Variants of a minibinder against a cupin domain

The target was a cupin type-2 domain-containing protein from Planctomycetia.

Target sequence: MTQSYAEAGEVIDVGPLGDALESTKTTTLVKTDDLEIIRLILKAGKSLPSHTAQGILIIQCLEGRVRFKALGKEHELTTGQLLHLPDKAPHAVECLEPAALLLTIIHSRNPTPPMNEVDEASEESFPASDPPAWTGTKGS

Starting binder sequence: SYIRNQMISIFRKLVKKYRLSKSQEQEARAFLELFIKAAGINEKSDENDDAAFRYIMTQQAKSIKRQ

All structures, and all verdicts on whether a mutation raised, lowered or preserved binding, were computed rather than measured.

1. The first candidate carried A38T/A52V, in binder helices 2 and 3. Neither alanine had assignable contacts, because the starting binder could not be placed reliably on the target. Predicted binding improved greatly, and the candidate became the working design. T38 lay against target S47, L48 and P49, and V52 against target T26, L40 and L48. The larger, branched side chains probably filled space that alanine could not, although their contributions were not separated.

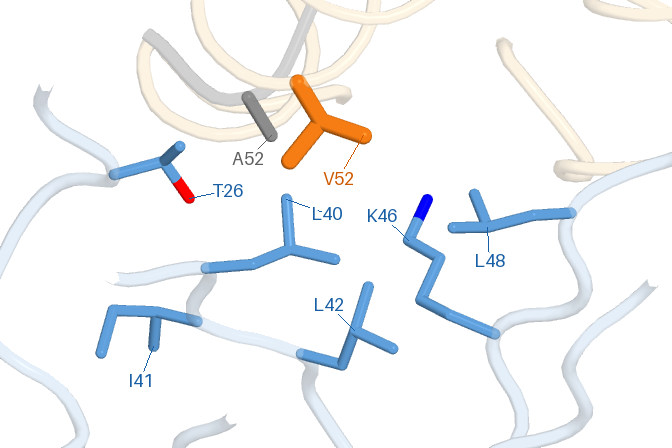
A52V, with the old side chain gray, the new one orange, and target residues including T26, L40 and L48 blue. Dashes in these pictures mark polar contacts in a single prediction; the text counts only contacts that most of the models share.

2. A51D/S63I altered helix 3, where A51 had rested on target K25 and T26, and S63 had hydrogen-bonded to target T52. The modelled complex appeared less stable, and the working design was retained. In a shifted pose, D51 touched only T26, while I63 traded the hydrogen bond for contact with target A53 and Q54. Either loss may have mattered, and a new salt bridge from binder E47 to target K25 evidently did not compensate.

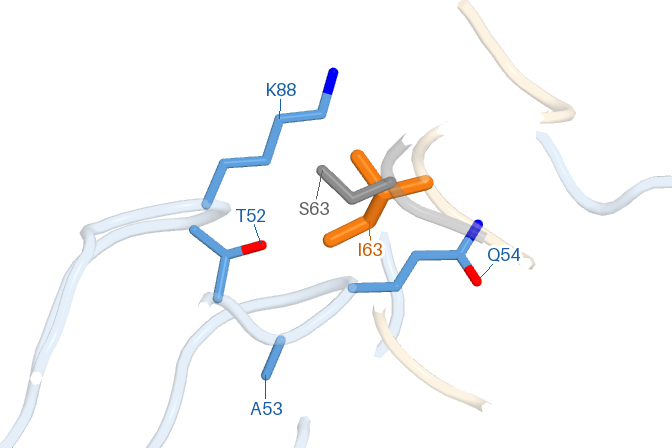
S63I beside target T52, A53, Q54 and K88.

3. Y55V replaced a helix 3 tyrosine that had lain against target I38, L103 and I105. Here predicted binding improved, and the mutation was carried forward. The binder moved, and V55 touched only I38. The lost contacts do not explain the gain, but a smaller side chain may have let the helix settle better on these hydrophobic strands.

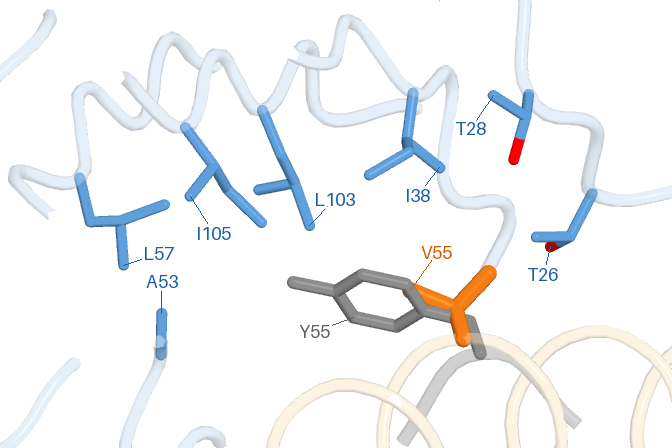
Y55V among target residues including I38, L103 and I105.

4. K13Y/K17S removed two lysines from helix 1. K13 had lacked a steady partner, whereas K17 had sat near the similarly charged target K31. Binding was predicted to be preserved, and the working design stood. Y13 reached target F126, P131 and P132, and S17 touched F126. The accompanying shift brought binder K62 near target K31 and parted binder Q59 from target A53, possibly cancelling any benefit.

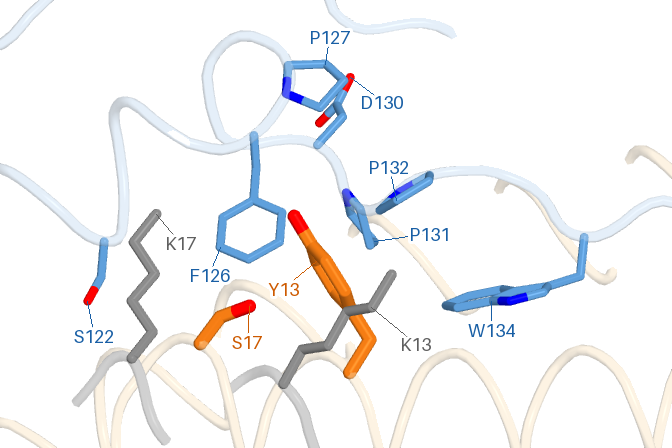
K13Y/K17S with target residues including F126, P131 and P132.

5. S63T added a methyl group to the helix 3 serine that had hydrogen-bonded to target T52. The computed complex appeared about as stable as that of the working design, which was kept. Despite a change of pose, T63 also bonded to T52, suggesting that either hydroxyl-bearing side chain would serve.

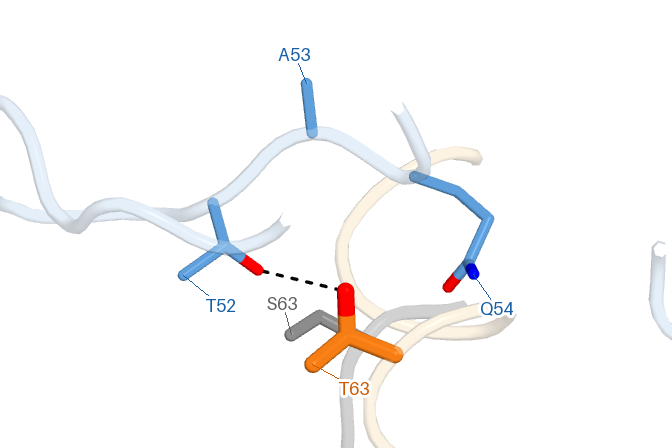
S63T beside target T52, A53 and Q54.

6. F35Q/N48Y spanned helices 2 and 3. F35 had covered target L48 and P49. N48 had touched target K25 and hydrogen-bonded to the side chain of target T26 and the backbone of T26 and I41. Predicted binding suffered severely, and the candidate was set aside. No dependable pose remained from which to read contacts. Glutamine probably suited the nonpolar patch poorly, and tyrosine was unlikely to reproduce the bonds of a compact amide, so either could have been responsible.

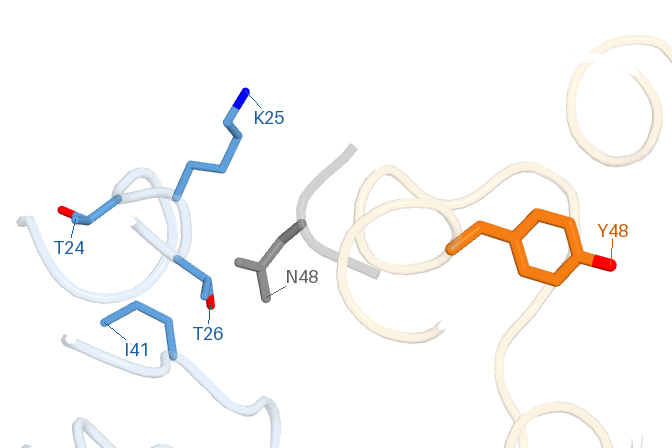
N48Y, laid onto the earlier design's pose, with target T24, K25, T26 and I41.

7. D50A/R66Y changed a helix 3 aspartate with no lasting target contact and a loop arginine that had touched target Q54, close to the positive target K88. Binding was predicted to improve, and both mutations entered the working design. In the adjusted pose, Y66 rested on target T112 and A50 had no steady partner. Relief of charge repulsion and the new ring contact were plausible causes, although an indirect effect of D50A, such as a steadier helix, could not be excluded.

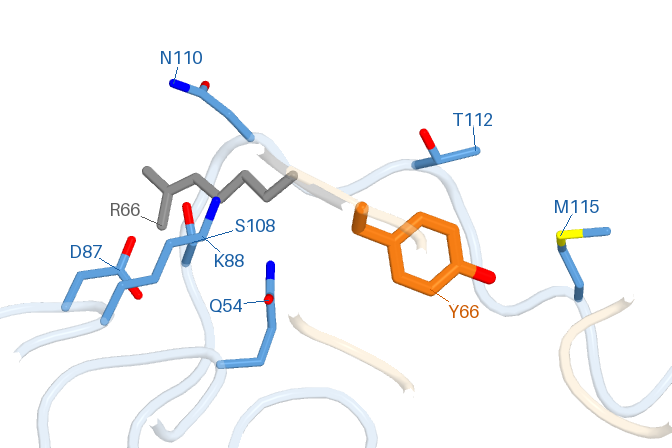
R66Y with target residues including Q54, K88 and T112.

8. F11W/D46Q altered F11 in helix 1, which had made no persistent contact, and the loop residue D46, which had formed a salt bridge with target K43. The modelled complex appeared less stable, and neither mutation was kept. Neither new side chain held on to the target. The binder shifted, gaining hydrogen bonds from its G40 backbone and S45 to target K46, while its T38 left target S47, L48 and P49. Loss of the salt bridge seemed the likelier cause, but was not tested alone.

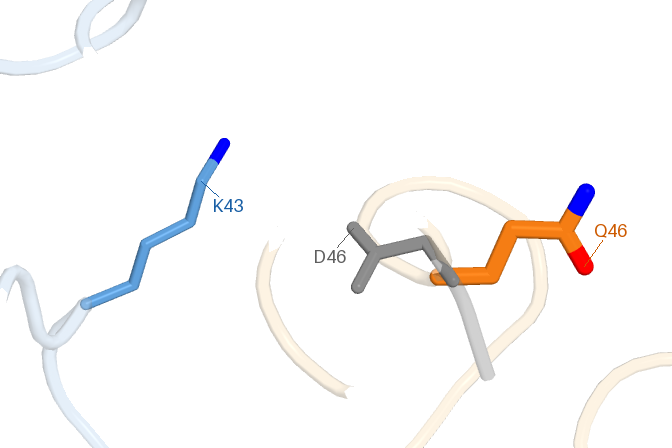
D46Q beside target K43.

9. K16E reversed the charge of a helix 1 residue with no regular partner on the target. Predicted binding was essentially unaffected, and the working design stayed. The pose moved, but E16 also remained unengaged, which probably explained the indifference to charge.

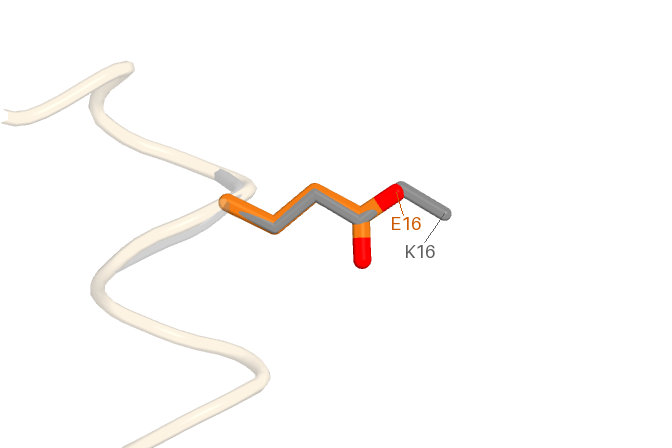
K16E, with the old binder laid onto the new pose and no target residue near enough to draw.

10. S63N/K65R lay in helix 3, where S63 had bonded to target T52 and K65 had lacked a steady contact. Computed binding was preserved, and the pair was not adopted. In a shifted pose, N63 kept the T52 bond, added one to the backbone of target A53, and touched target Q54 and K88, while R65 grazed target P113. Bonding to T52 may have been all that position 63 needed.

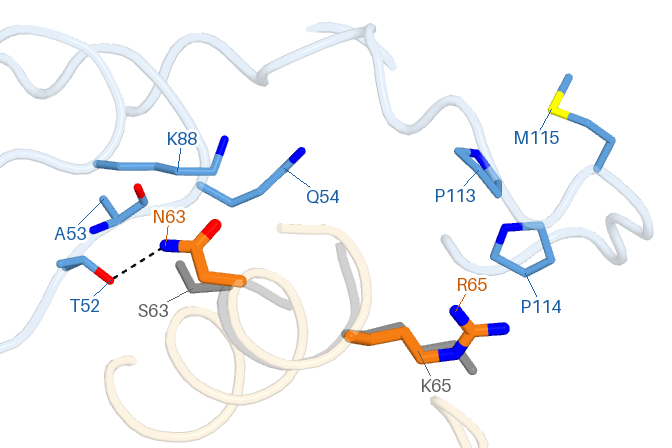
S63N/K65R with target residues including T52, A53, Q54, K88 and P113.

11. F11E/K16L changed two helix 1 residues, neither of which had consistently touched the target. The predicted complex appeared about as stable as before, leaving the working design in place. E11 and L16 likewise found no steady partners, presumably why such large changes in chemistry were tolerated.

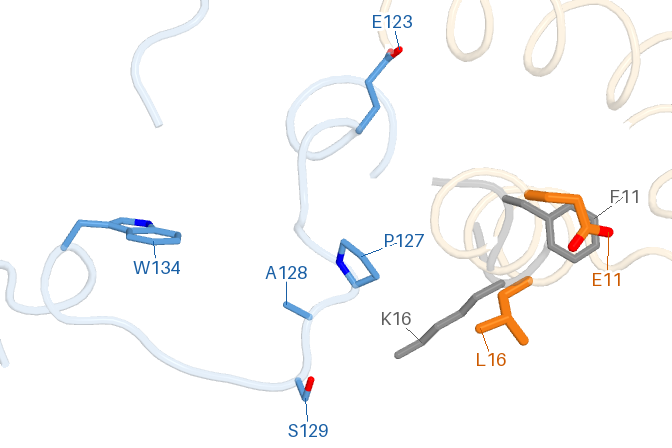
F11E/K16L with target E123, P127, A128, S129 and W134.

12. I56V shortened a helix 3 side chain that had contacted target L48 and H51. Predicted binding was about the same, and isoleucine was retained. V56 reached only H51. The lost contact may have been dispensable because other binder residues, including F35 and V52, also covered L48.

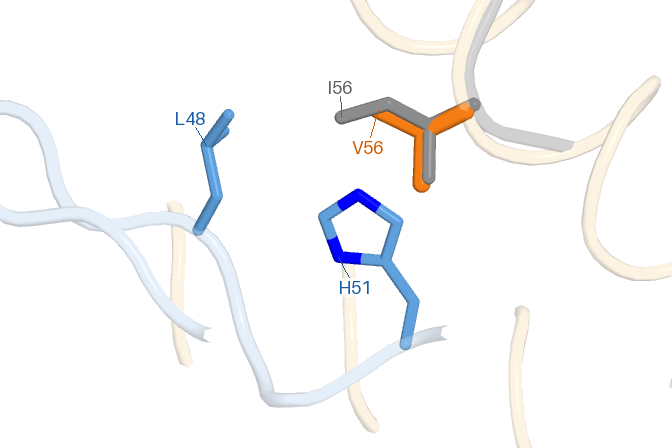
I56V beside target L48 and H51.

13. K17T removed the helix 1 positive charge that had sat near target K31. Binding was expected to be preserved, and the working design did not change. The pose shifted, and T17 made no lasting contact. As candidate 4 had also suggested, repulsion between these flexible lysines probably cost little.

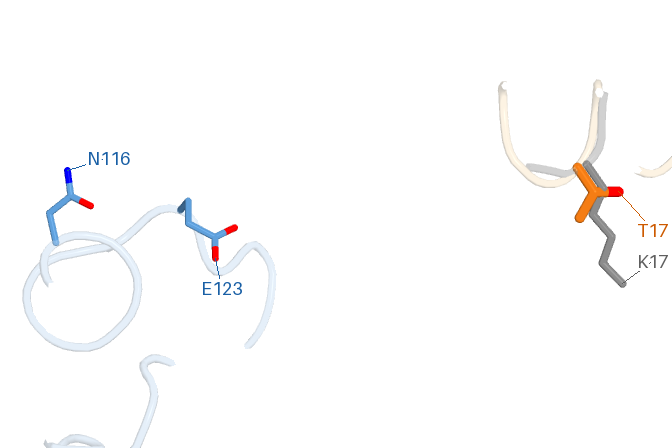
K17T with target N116 and E123.

14. K17P/N48D replaced the same lysine near target K31, together with the helix 3 asparagine that had hydrogen-bonded to target T26 and I41. The modelled complex appeared far less stable, and the candidate was dropped. P17 had no steady contact, and D48 exchanged the hydrogen bonds for a salt bridge with target K43. As the binder moved, its Y66 met target Q54, but its A51 left target K25, its V52 left T26, and its Q59 lost a bond to the Q54 backbone. Aspartate lacks the hydrogen-bond donor of asparagine, a likely cause, although proline may also have disrupted helix 1.

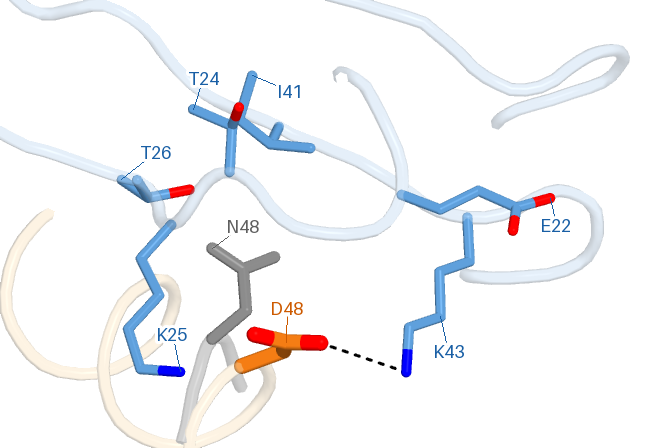
N48D with target residues including T26, I41 and K43.

15. F31L/N48D again replaced the asparagine bonded to target T26 and I41, now alongside a helix 2 phenylalanine that had lain on target P49 and H51. Predicted binding suffered greatly, and the working design was kept. L31 retained both partners, whereas D48 merely brushed target K25 and K43. Binder T38 lost its contacts with target S47, L48 and P49, while binder S63 moved onto target A53 and Q54, and binder Y66 onto Q54. Three large predicted losses now shared a mutation of N48, implicating its amide, though it was never changed alone.

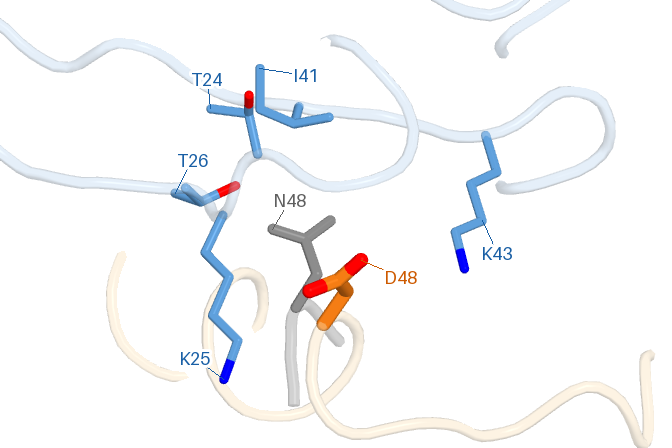
N48D with target T24, K25, T26, I41 and K43.

16. F11Y/R12K made conservative changes at two helix 1 positions without persistent target contacts. Binding was computed to be preserved, and neither mutation was carried forward. Although the pose changed, Y11 and K12 stayed unengaged, consistent with their lying outside the interface.

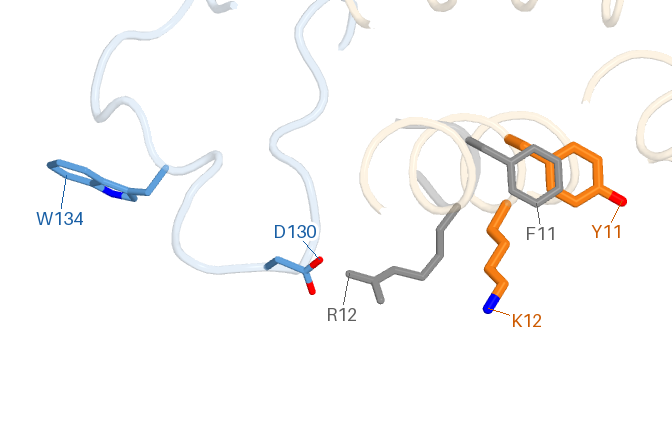
F11Y/R12K with target D130 and W134.

17. R12K alone replaced that helix 1 arginine, which had had no steady partner. The modelled complex appeared about as stable as that of the working design, which was retained. K12 gained no contact, and the result suggested that candidate 16 had not concealed two opposing effects.

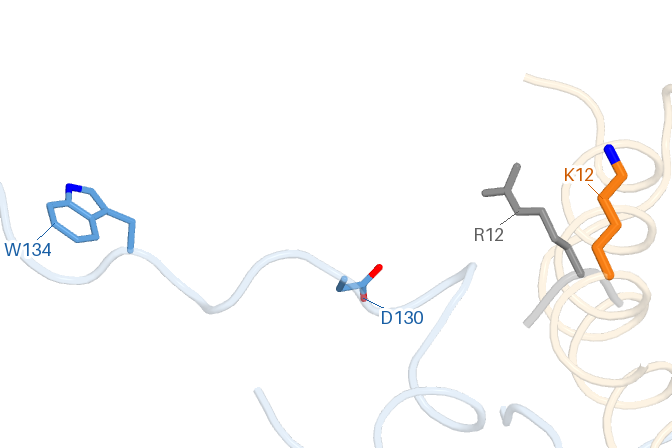
R12K with target D130 and W134.

18. Q59V/S63Y altered two polar residues in helix 3. Q59 had hydrogen-bonded to target E36 and the backbone of target Q54 while touching target A53 and I105, and S63 had bonded to target T52. Predicted binding fell sharply, and the pair was rejected. The binder could no longer be positioned with confidence. Valine could not supply the bonds of glutamine, and tyrosine may have been too bulky where serine, threonine and asparagine had fitted, but the two effects were not separated.

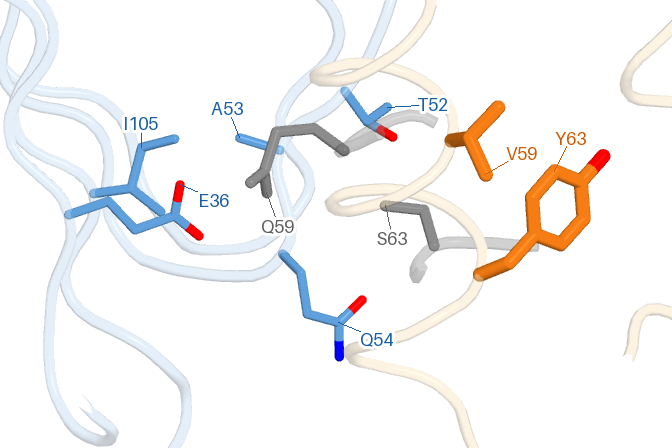
Q59V/S63Y, laid onto the earlier design's pose, with target E36, T52, A53, Q54 and I105.

The best design overall was candidate 7, carrying A38T/D50A/A52V/Y55V/R66Y. It had a confidently modelled interface and was predicted to bind far better than the starting binder.

Final binder sequence: SYIRNQMISIFRKLVKKYRLSKSQEQEARAFLELFIKTAGINEKSDENDAAVFRVIMTQQAKSIKYQ

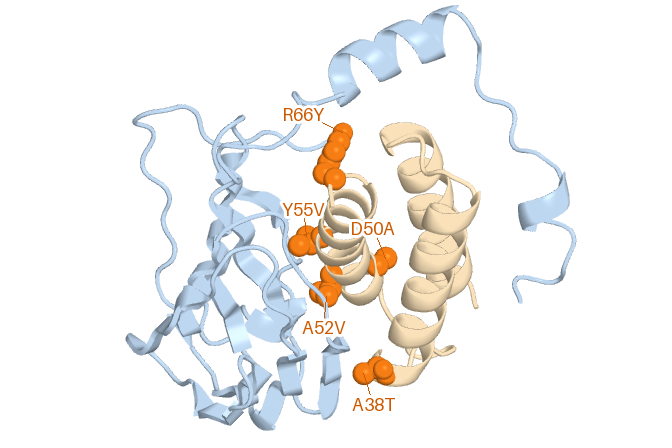
The whole final complex, with the target pale blue, the binder pale orange, and side chains that differ from the start as orange spheres.

The predictions favored a binder that met this target with helices 2 and 3. Binder F31, L34, F35, T38 and I56 supplied a largely nonpolar cover for the target stretch from S47 to H51, with valine tolerated at 56. Compact hydrophobic residues suited the neighboring surface: V52, introduced together with T38, lay against target T26, L40, L42 and L48, and valine was preferred to tyrosine at 55, against target I38.

Around this core, the predictions favored specific polar partners: an amide at binder 48 for target T26 and I41, glutamine at 59 for target E36 and Q54, and a small hydrogen-bonding residue at 63 for target T52. Binder Q60 also bonded to T52, and salt bridges joined binder D46, D49 and K62 to target K43, K46 and E36, respectively, although of these four only D46 was varied. Alanine at 50 and tyrosine at 66 were favored as a pair, while helix 1 offered no predicted gain. The changes to avoid, each inferred from paired mutations, were replacement of N48 or Q59, loss of the charge at 46, a polar residue at 35, aspartate at 51, a bulky hydrophobic or aromatic residue at 63, and proline within helix 1.